# Designing a minibinder for the sheet edge of LSm5

A methionine side chain projects from the edge of a β-sheet in U6 snRNA-associated Sm-like protein LSm5, our eukaryotic target. Beside it lie a largely nonpolar helix and a turn bearing charged residues.

Target sequence: MSTTNPSQLLPLELVDKCIGSRIHIVMKNDKEIVGTLLGFDDFVNMVLEDVTEFETTTEGRRITKLDQILLNGNNITMLIPGGEGPEV

Starting minibinder, 69 residues long: MRLIGAYYNEEDGKPRLFFFYDEEPDKDRPPFIMLDLSESEERVRKLLKKEYKDEEIVEEIIEIFKEFR

Nothing here is measured in a lab: the structures are predicted, and each effect is computed from the modelled interface.

That methionine is target Met78, and binder Leu35 rests against it. On either side, Met34 and Asp36 of the binder's third strand form backbone hydrogen bonds with target Leu79 and Thr77. The binder's second strand covers the target helix at Pro11, Leu14 and Val15, while its first helix meets target Lys28, Asp30 and Glu32. Each candidate is made from the best design so far, the parent sequence, and is compared with it.

## The binder's loops and the charged turn

Candidate 1 changes proline 30 to glycine and glutamate 39 to arginine, and it ranks lower. In the parent sequence, these loop residues flank the third strand: Pro30 touches target Cys18 and Pro81, while Glu39 forms a salt bridge with target Lys28 and a hydrogen bond with Thr77. Arginine could repel that lysine, and glycine could loosen its loop. The candidate cannot be placed reliably on the target, so both ideas are inferences.

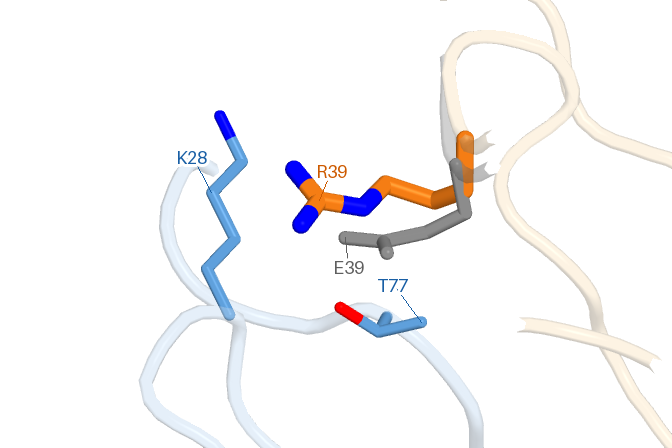
Glutamate 39 to arginine, with the old side chain gray, the new one orange, and target Lys28 and Thr77 blue. Only one of the repeated predictions is pictured each time, with dashes for its possible hydrogen bonds; the text follows the consensus of the predictions, so the two can differ.

With proline 30 to isoleucine, leucine 35 to proline and arginine 43 to tyrosine, predicted affinity falls in candidate 2. Its binding geometry is uncertain. Binder Arg43, on the first helix, normally pairs with target Asp30 and hydrogen-bonds to Thr77 and the Met27 backbone, a network that neutral tyrosine is unlikely to reproduce. Proline may also distort the strand opposite target Met78, and the loop edit's share is unknown.

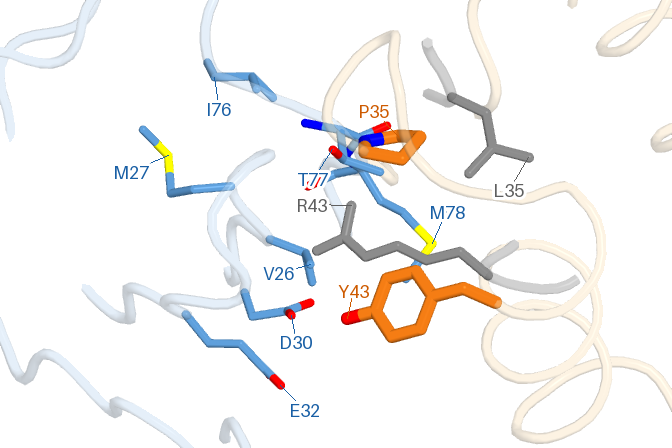
Arginine 43 to tyrosine and leucine 35 to proline, overlaid on the parent's pose near target Met27, Asp30, Thr77 and Met78.

## The rim of the interface

Candidate 3 combines asparagine 9 to phenylalanine, lysine 14 to valine and glutamate 51 to tyrosine, and it ranks higher. On the binder's first strand, Phe9 keeps the contact with target Pro11 and adds Leu12. Binder Val14 touches target Asn74, as the lysine does. On the binder's helix, Glu51 meets only target Ile80, whereas Tyr51 also lies against His24 and Met78 and hydrogen-bonds to His24 and Glu32. The two rings plausibly bury more surface, though no edit is tested alone. All three enter the parent sequence.

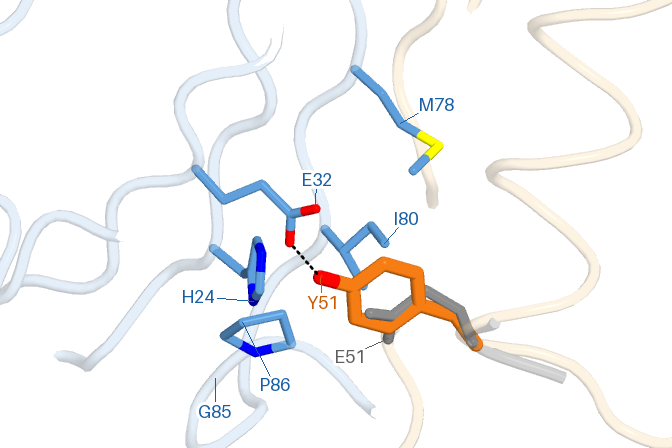
Glutamate 51 to tyrosine among target His24, Glu32, Met78 and Ile80.

## The second and third strands

Arginine 16 to histidine and leucine 35 to glutamine send candidate 4 far lower in the ranking. From the second strand, the parent's Arg16 lies against target Val44 and donates hydrogen bonds to the backbone of Phe43 and Gly73. Histidine is probably too short to do the same, and glutamine puts a polar amide opposite target Met78. No dependable complex emerges to check either explanation.

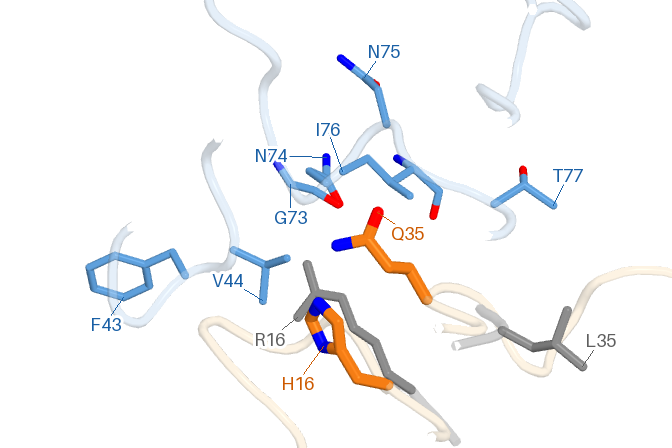
Leucine 35 to glutamine and arginine 16 to histidine, superimposed on the parent's pose beside target Phe43, Val44, Gly73 and Thr77.

Candidate 5 carries arginine 16 to methionine, phenylalanine 18 to glutamate and phenylalanine 20 to tyrosine. Predicted affinity falls steeply, and the binder's position becomes unclear. In the parent sequence, Phe18 covers target Pro11, Leu14 and Val15, while Phe20 now touches target Leu9. Burying a carboxylate at position 18 would probably be costly, and methionine cannot donate the arginine's hydrogen bonds.

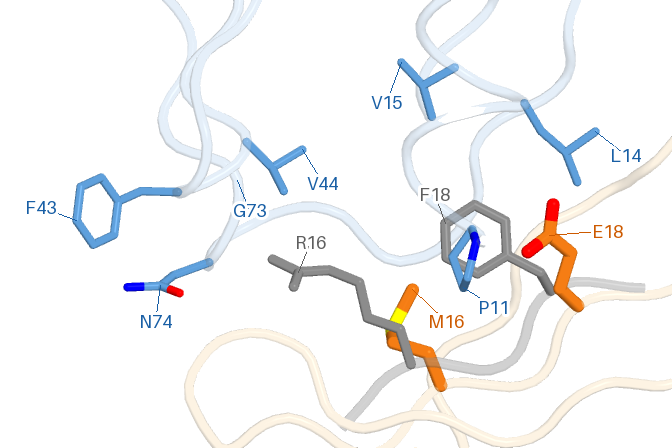
Phenylalanine 18 to glutamate and arginine 16 to methionine, with target Pro11, Leu14, Val15, Phe43 and Gly73.

In candidate 6, glutamate 11 to aspartate, phenylalanine 20 to methionine and methionine 34 to phenylalanine are together predicted to be very harmful. Binder Met34 ordinarily fits among target Val44, Ile76 and Leu79, where a rigid ring may be harder to accommodate than a flexible chain. The other edits could disturb binder Glu11's contact with target Phe43 and position 20's with target Leu9. Without a trustworthy structure, the cause stays open.

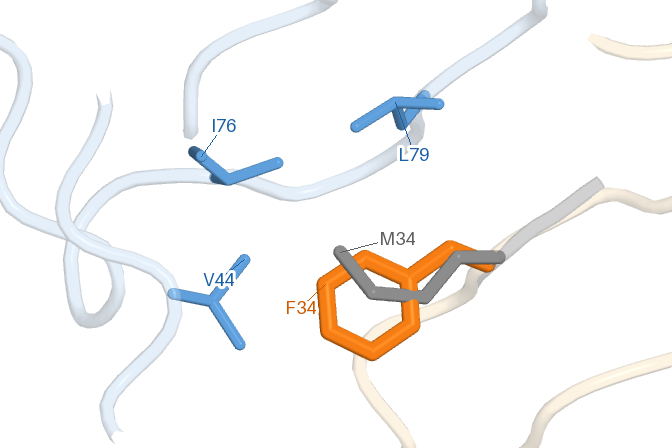
Methionine 34 to phenylalanine beside target Val44, Ile76 and Leu79.

Candidate 7, with phenylalanine 9 to leucine, phenylalanine 32 to alanine and glutamate 39 to serine, ranks much lower. The parent's Phe32, on the third strand, spans Leu14, Val15 and Cys18 of the target helix and Leu79 and Pro81 of the target strand. Alanine would leave most of that hollow empty. Serine also gives up the charge facing target Lys28, and leucine offers less surface to target Pro11 and Leu12, but the new contacts cannot be read with confidence.

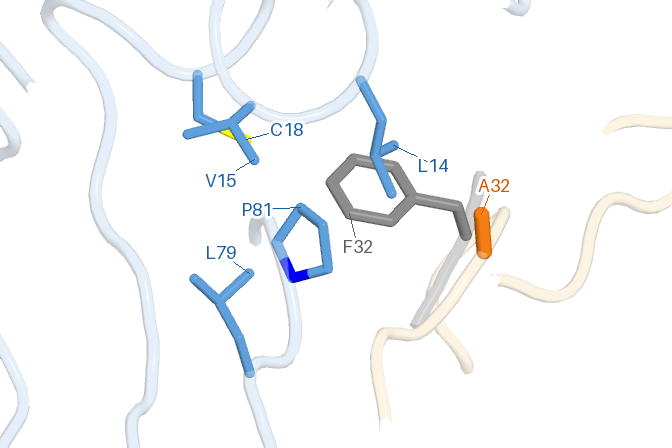
Phenylalanine 32 to alanine, with target Leu14, Val15, Cys18, Leu79 and Pro81.

Changing phenylalanine 32 to tryptophan and aspartate 36 to tyrosine gives candidate 8, whose predicted affinity falls sharply. It finds no convincing placement. Tryptophan may be too bulky for the hollow, while tyrosine removes the salt bridge between binder Asp36 and target Lys28 and could crowd the strand pairing at target Thr77.

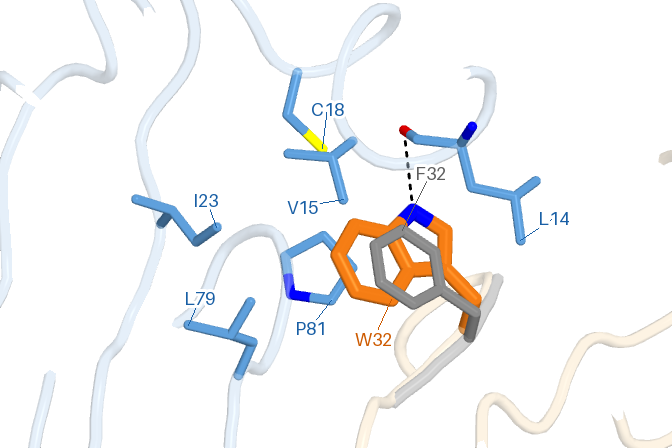
Phenylalanine 32 to tryptophan amid target Leu14, Cys18, Ile23, Leu79 and Pro81.

## The target helix and the sheet edge

Candidate 9 takes glycine 5 to asparagine and phenylalanine 20 to glutamate, and predicted affinity rises. Binder position 5, in the first strand, has no lasting target contact in either form. Position 20 moves from target Leu9 to Leu14. Elsewhere, binder Tyr7 gains target Leu14, and binder Ile33 shifts from target Ile80 to Met78. Glutamate may lay its methylene groups on the leucine while keeping its charge in water, although the contacts do not clearly explain the gain. Both edits are carried forward.

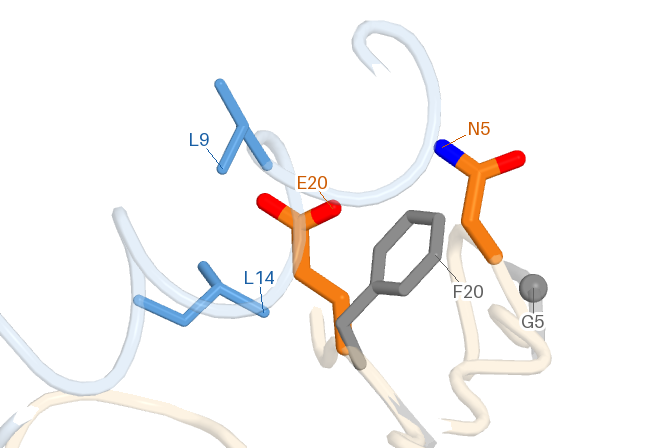
Phenylalanine 20 to glutamate and glycine 5 to asparagine, shown with target Leu9 and Leu14.

Leucine 35 to phenylalanine and glutamate 39 to aspartate leave candidate 10 ranked far lower. Binder Phe35 still touches target Met78. Binder Asp39 keeps the hydrogen bond to target Thr77, but loses the packing against it and the salt bridge to Lys28, probably because it is one carbon shorter. Binder Phe18 also parts from target Leu14. The shorter reach, the bulkier ring or both could be responsible: preserving a charge need not preserve its interaction.

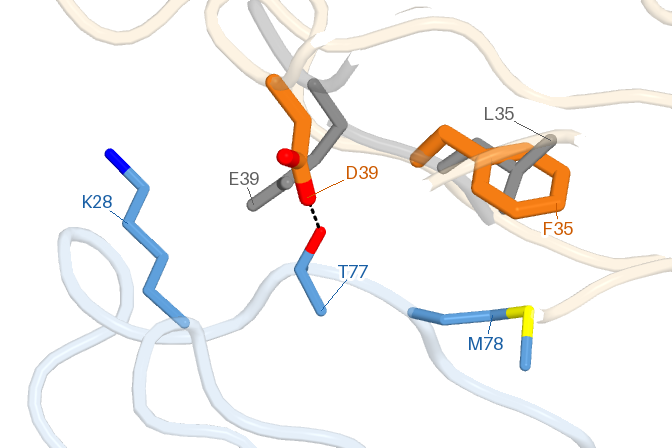
Glutamate 39 to aspartate and leucine 35 to phenylalanine opposite target Lys28, Thr77 and Met78.

Candidate 11 introduces phenylalanine 32 to arginine, serine 38 to aspartate and leucine 47 to asparagine, a set predicted to be very harmful. The modelled complex is unreliable, so we reason from the parent. Arginine would bring charge into the nonpolar hollow, and asparagine would make the binder's helix polar where it covers target Val26 and Met78. Loop residue Ser38 hydrogen-bonds to target Lys28, a role aspartate might still fill.

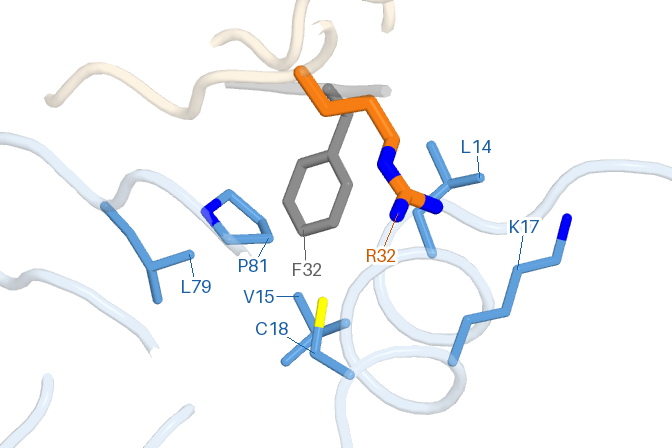
Phenylalanine 32 to arginine near target Leu14, Lys17, Cys18, Leu79 and Pro81.

For candidate 12, the edits are arginine 16 to leucine, methionine 34 to glutamine and arginine 43 to histidine, and predicted affinity falls a long way. Both binder arginines reach the target backbone in the parent, and Arg43 also pairs with target Asp30. Shorter side chains probably forfeit these bonds, while glutamine brings polarity beside target Val44, Ile76 and Leu79. How this candidate would sit is unresolved.

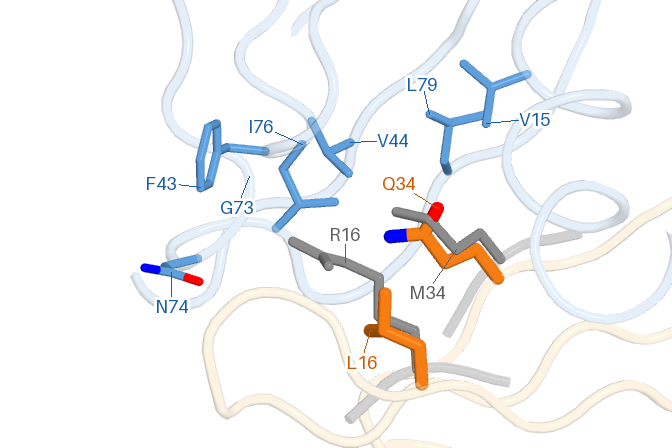
Methionine 34 to glutamine and arginine 16 to leucine, with target Phe43, Val44, Gly73, Ile76 and Leu79.

## The loop leading into the third strand

Candidate 13 changes methionine 1 to proline, arginine 29 to lysine and proline 30 to glycine, which together are predicted to be helpful. Position 1 stays out of steady contact. Binder Lys29 touches target Ile80, whereas the parent's Arg29 has no consistent partner. Binder Gly30 replaces proline's packing against target Pro81 with a backbone hydrogen bond, possibly using the amide hydrogen that proline lacks.

Nearby, binder Asp28 gains a backbone bond to target Gly83, and binder Tyr52 meets target Ile80. Binder Tyr51 now leans on target Glu32 but loses its His24 hydrogen bond and Met78 contact. All three edits are kept. The same glycine appears in candidate 1, which suggests that the accompanying arginine, or the different parent, accounts for that earlier loss.

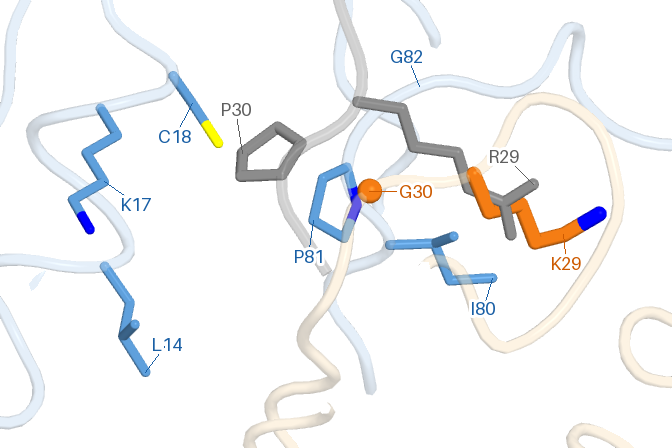
Proline 30 to glycine and arginine 29 to lysine alongside target Cys18, Ile80, Pro81 and Gly82.

## The paired strands and their neighbours

With glutamate 20 to lysine and leucine 35 to asparagine, candidate 14 ranks much lower. It has no well-defined binding arrangement. Asparagine is probably a poor substitute for leucine against nonpolar target Met78, though the charge reversal beside target Leu14 may contribute too.

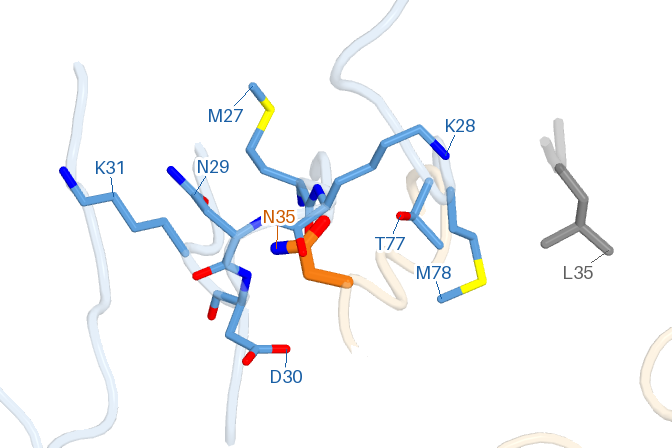
Leucine 35 to asparagine, placed on the parent's pose near target Met27, Lys28, Thr77 and Met78.

Candidate 15 has glutamate 20 to isoleucine, phenylalanine 32 to tyrosine and leucine 35 to methionine, and its predicted affinity falls greatly. Each edited residue keeps its target partners, and only binder Tyr7's contact with target Leu14 disappears, so the contacts explain little. One possibility is that the tyrosine hydroxyl is poorly accommodated in the nonpolar hollow.

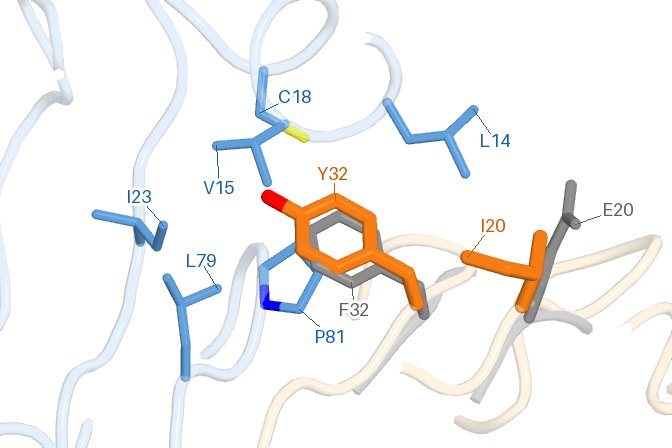
Phenylalanine 32 to tyrosine and glutamate 20 to isoleucine, with target Leu14, Val15, Cys18, Leu79 and Pro81.

Glutamate 11 to glutamine and methionine 34 to lysine, paired in candidate 16, are predicted to be strongly harmful. Glutamine keeps roughly the same shape beside target Phe43, but lysine would carry a charge in among target Val44, Ile76 and Leu79. That seems the likelier problem, although the predicted complex is too uncertain to show it.

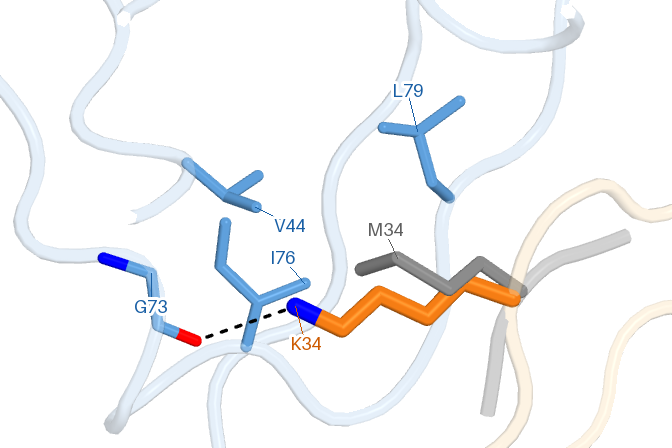
Methionine 34 to lysine next to target Val44, Gly73, Ile76 and Leu79.

Candidate 17 changes phenylalanine 18 to leucine and aspartate 36 to asparagine, and it ranks higher. Binder Leu18 retains target Pro11 but gives up Leu14 and Val15. Binder Asn36 stays paired with target Thr77 and exchanges the Lys28 salt bridge for a hydrogen bond to the backbone of target Ile76. Binder Tyr7, Met34 and Ser38 lose contact with target Leu14, Val44 and Lys28, respectively. An amide can donate to a backbone carbonyl where a carboxylate cannot, which may outweigh these losses, but the edits are not tested separately. Both are retained.

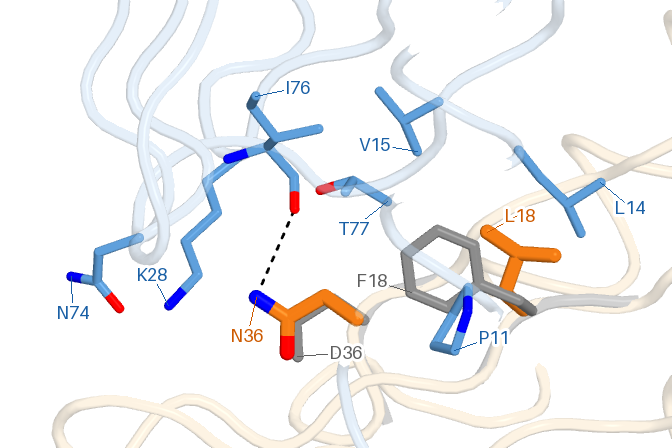
Aspartate 36 to asparagine and phenylalanine 18 to leucine, with target Pro11, Leu14, Val15, Lys28, Ile76 and Thr77.

## The whole interface

Candidate 17 is the best design overall, and it inherits the edits of candidates 3, 9 and 13. It ranks far higher than the start, and its interface is predicted with confidence.

Final sequence: PRLINAYYFEEDGVPRLLFEYDEEPDKDKGPFIMLNLSESEERVRKLLKKYYKDEEIVEEIIEIFKEFR

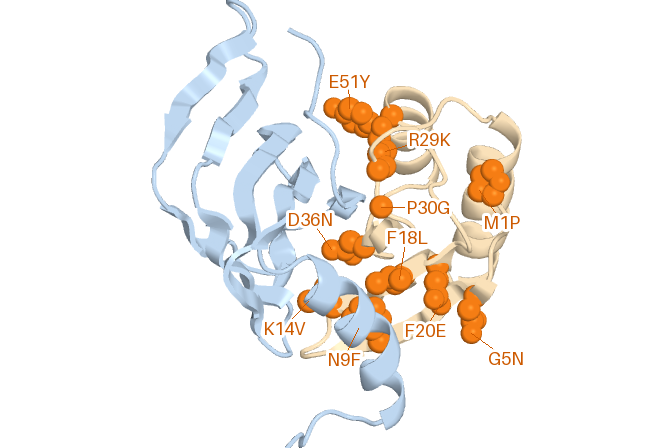
The final complex, with the target pale blue, the binder pale orange and side chains that differ from the start as orange spheres.

The predictions favor a binder strand paired with the target's edge, through backbone bonds from positions 34 and 36 to target Leu79 and Thr77, extended by binder Gly30 and Asp28. The preferred side chains on this strand are phenylalanine at 32 for the hollow, flexible nonpolar methionine at 34, leucine at 35 against target Met78, and asparagine at 36 as a hydrogen bond donor.

Around that core, they favor long polar side chains: binder Arg16 for the backbone of target Phe43 and Gly73, Arg43 for target Met27 and Asp30, and Glu39 for target Thr77. Binder Leu18 and Leu47 supply nonpolar cover, while the rim accepts aromatic rings at 9 and 51 and glutamate at 20.

Lower-ranked candidates suggest avoiding charge or added polarity at binder positions 18, 32, 34, 35 and 47, changes of shape at 32, 34 and 35, and shorter residues at 16, 39 and 43. Because every candidate carries several edits, these preferences for single positions remain inferences.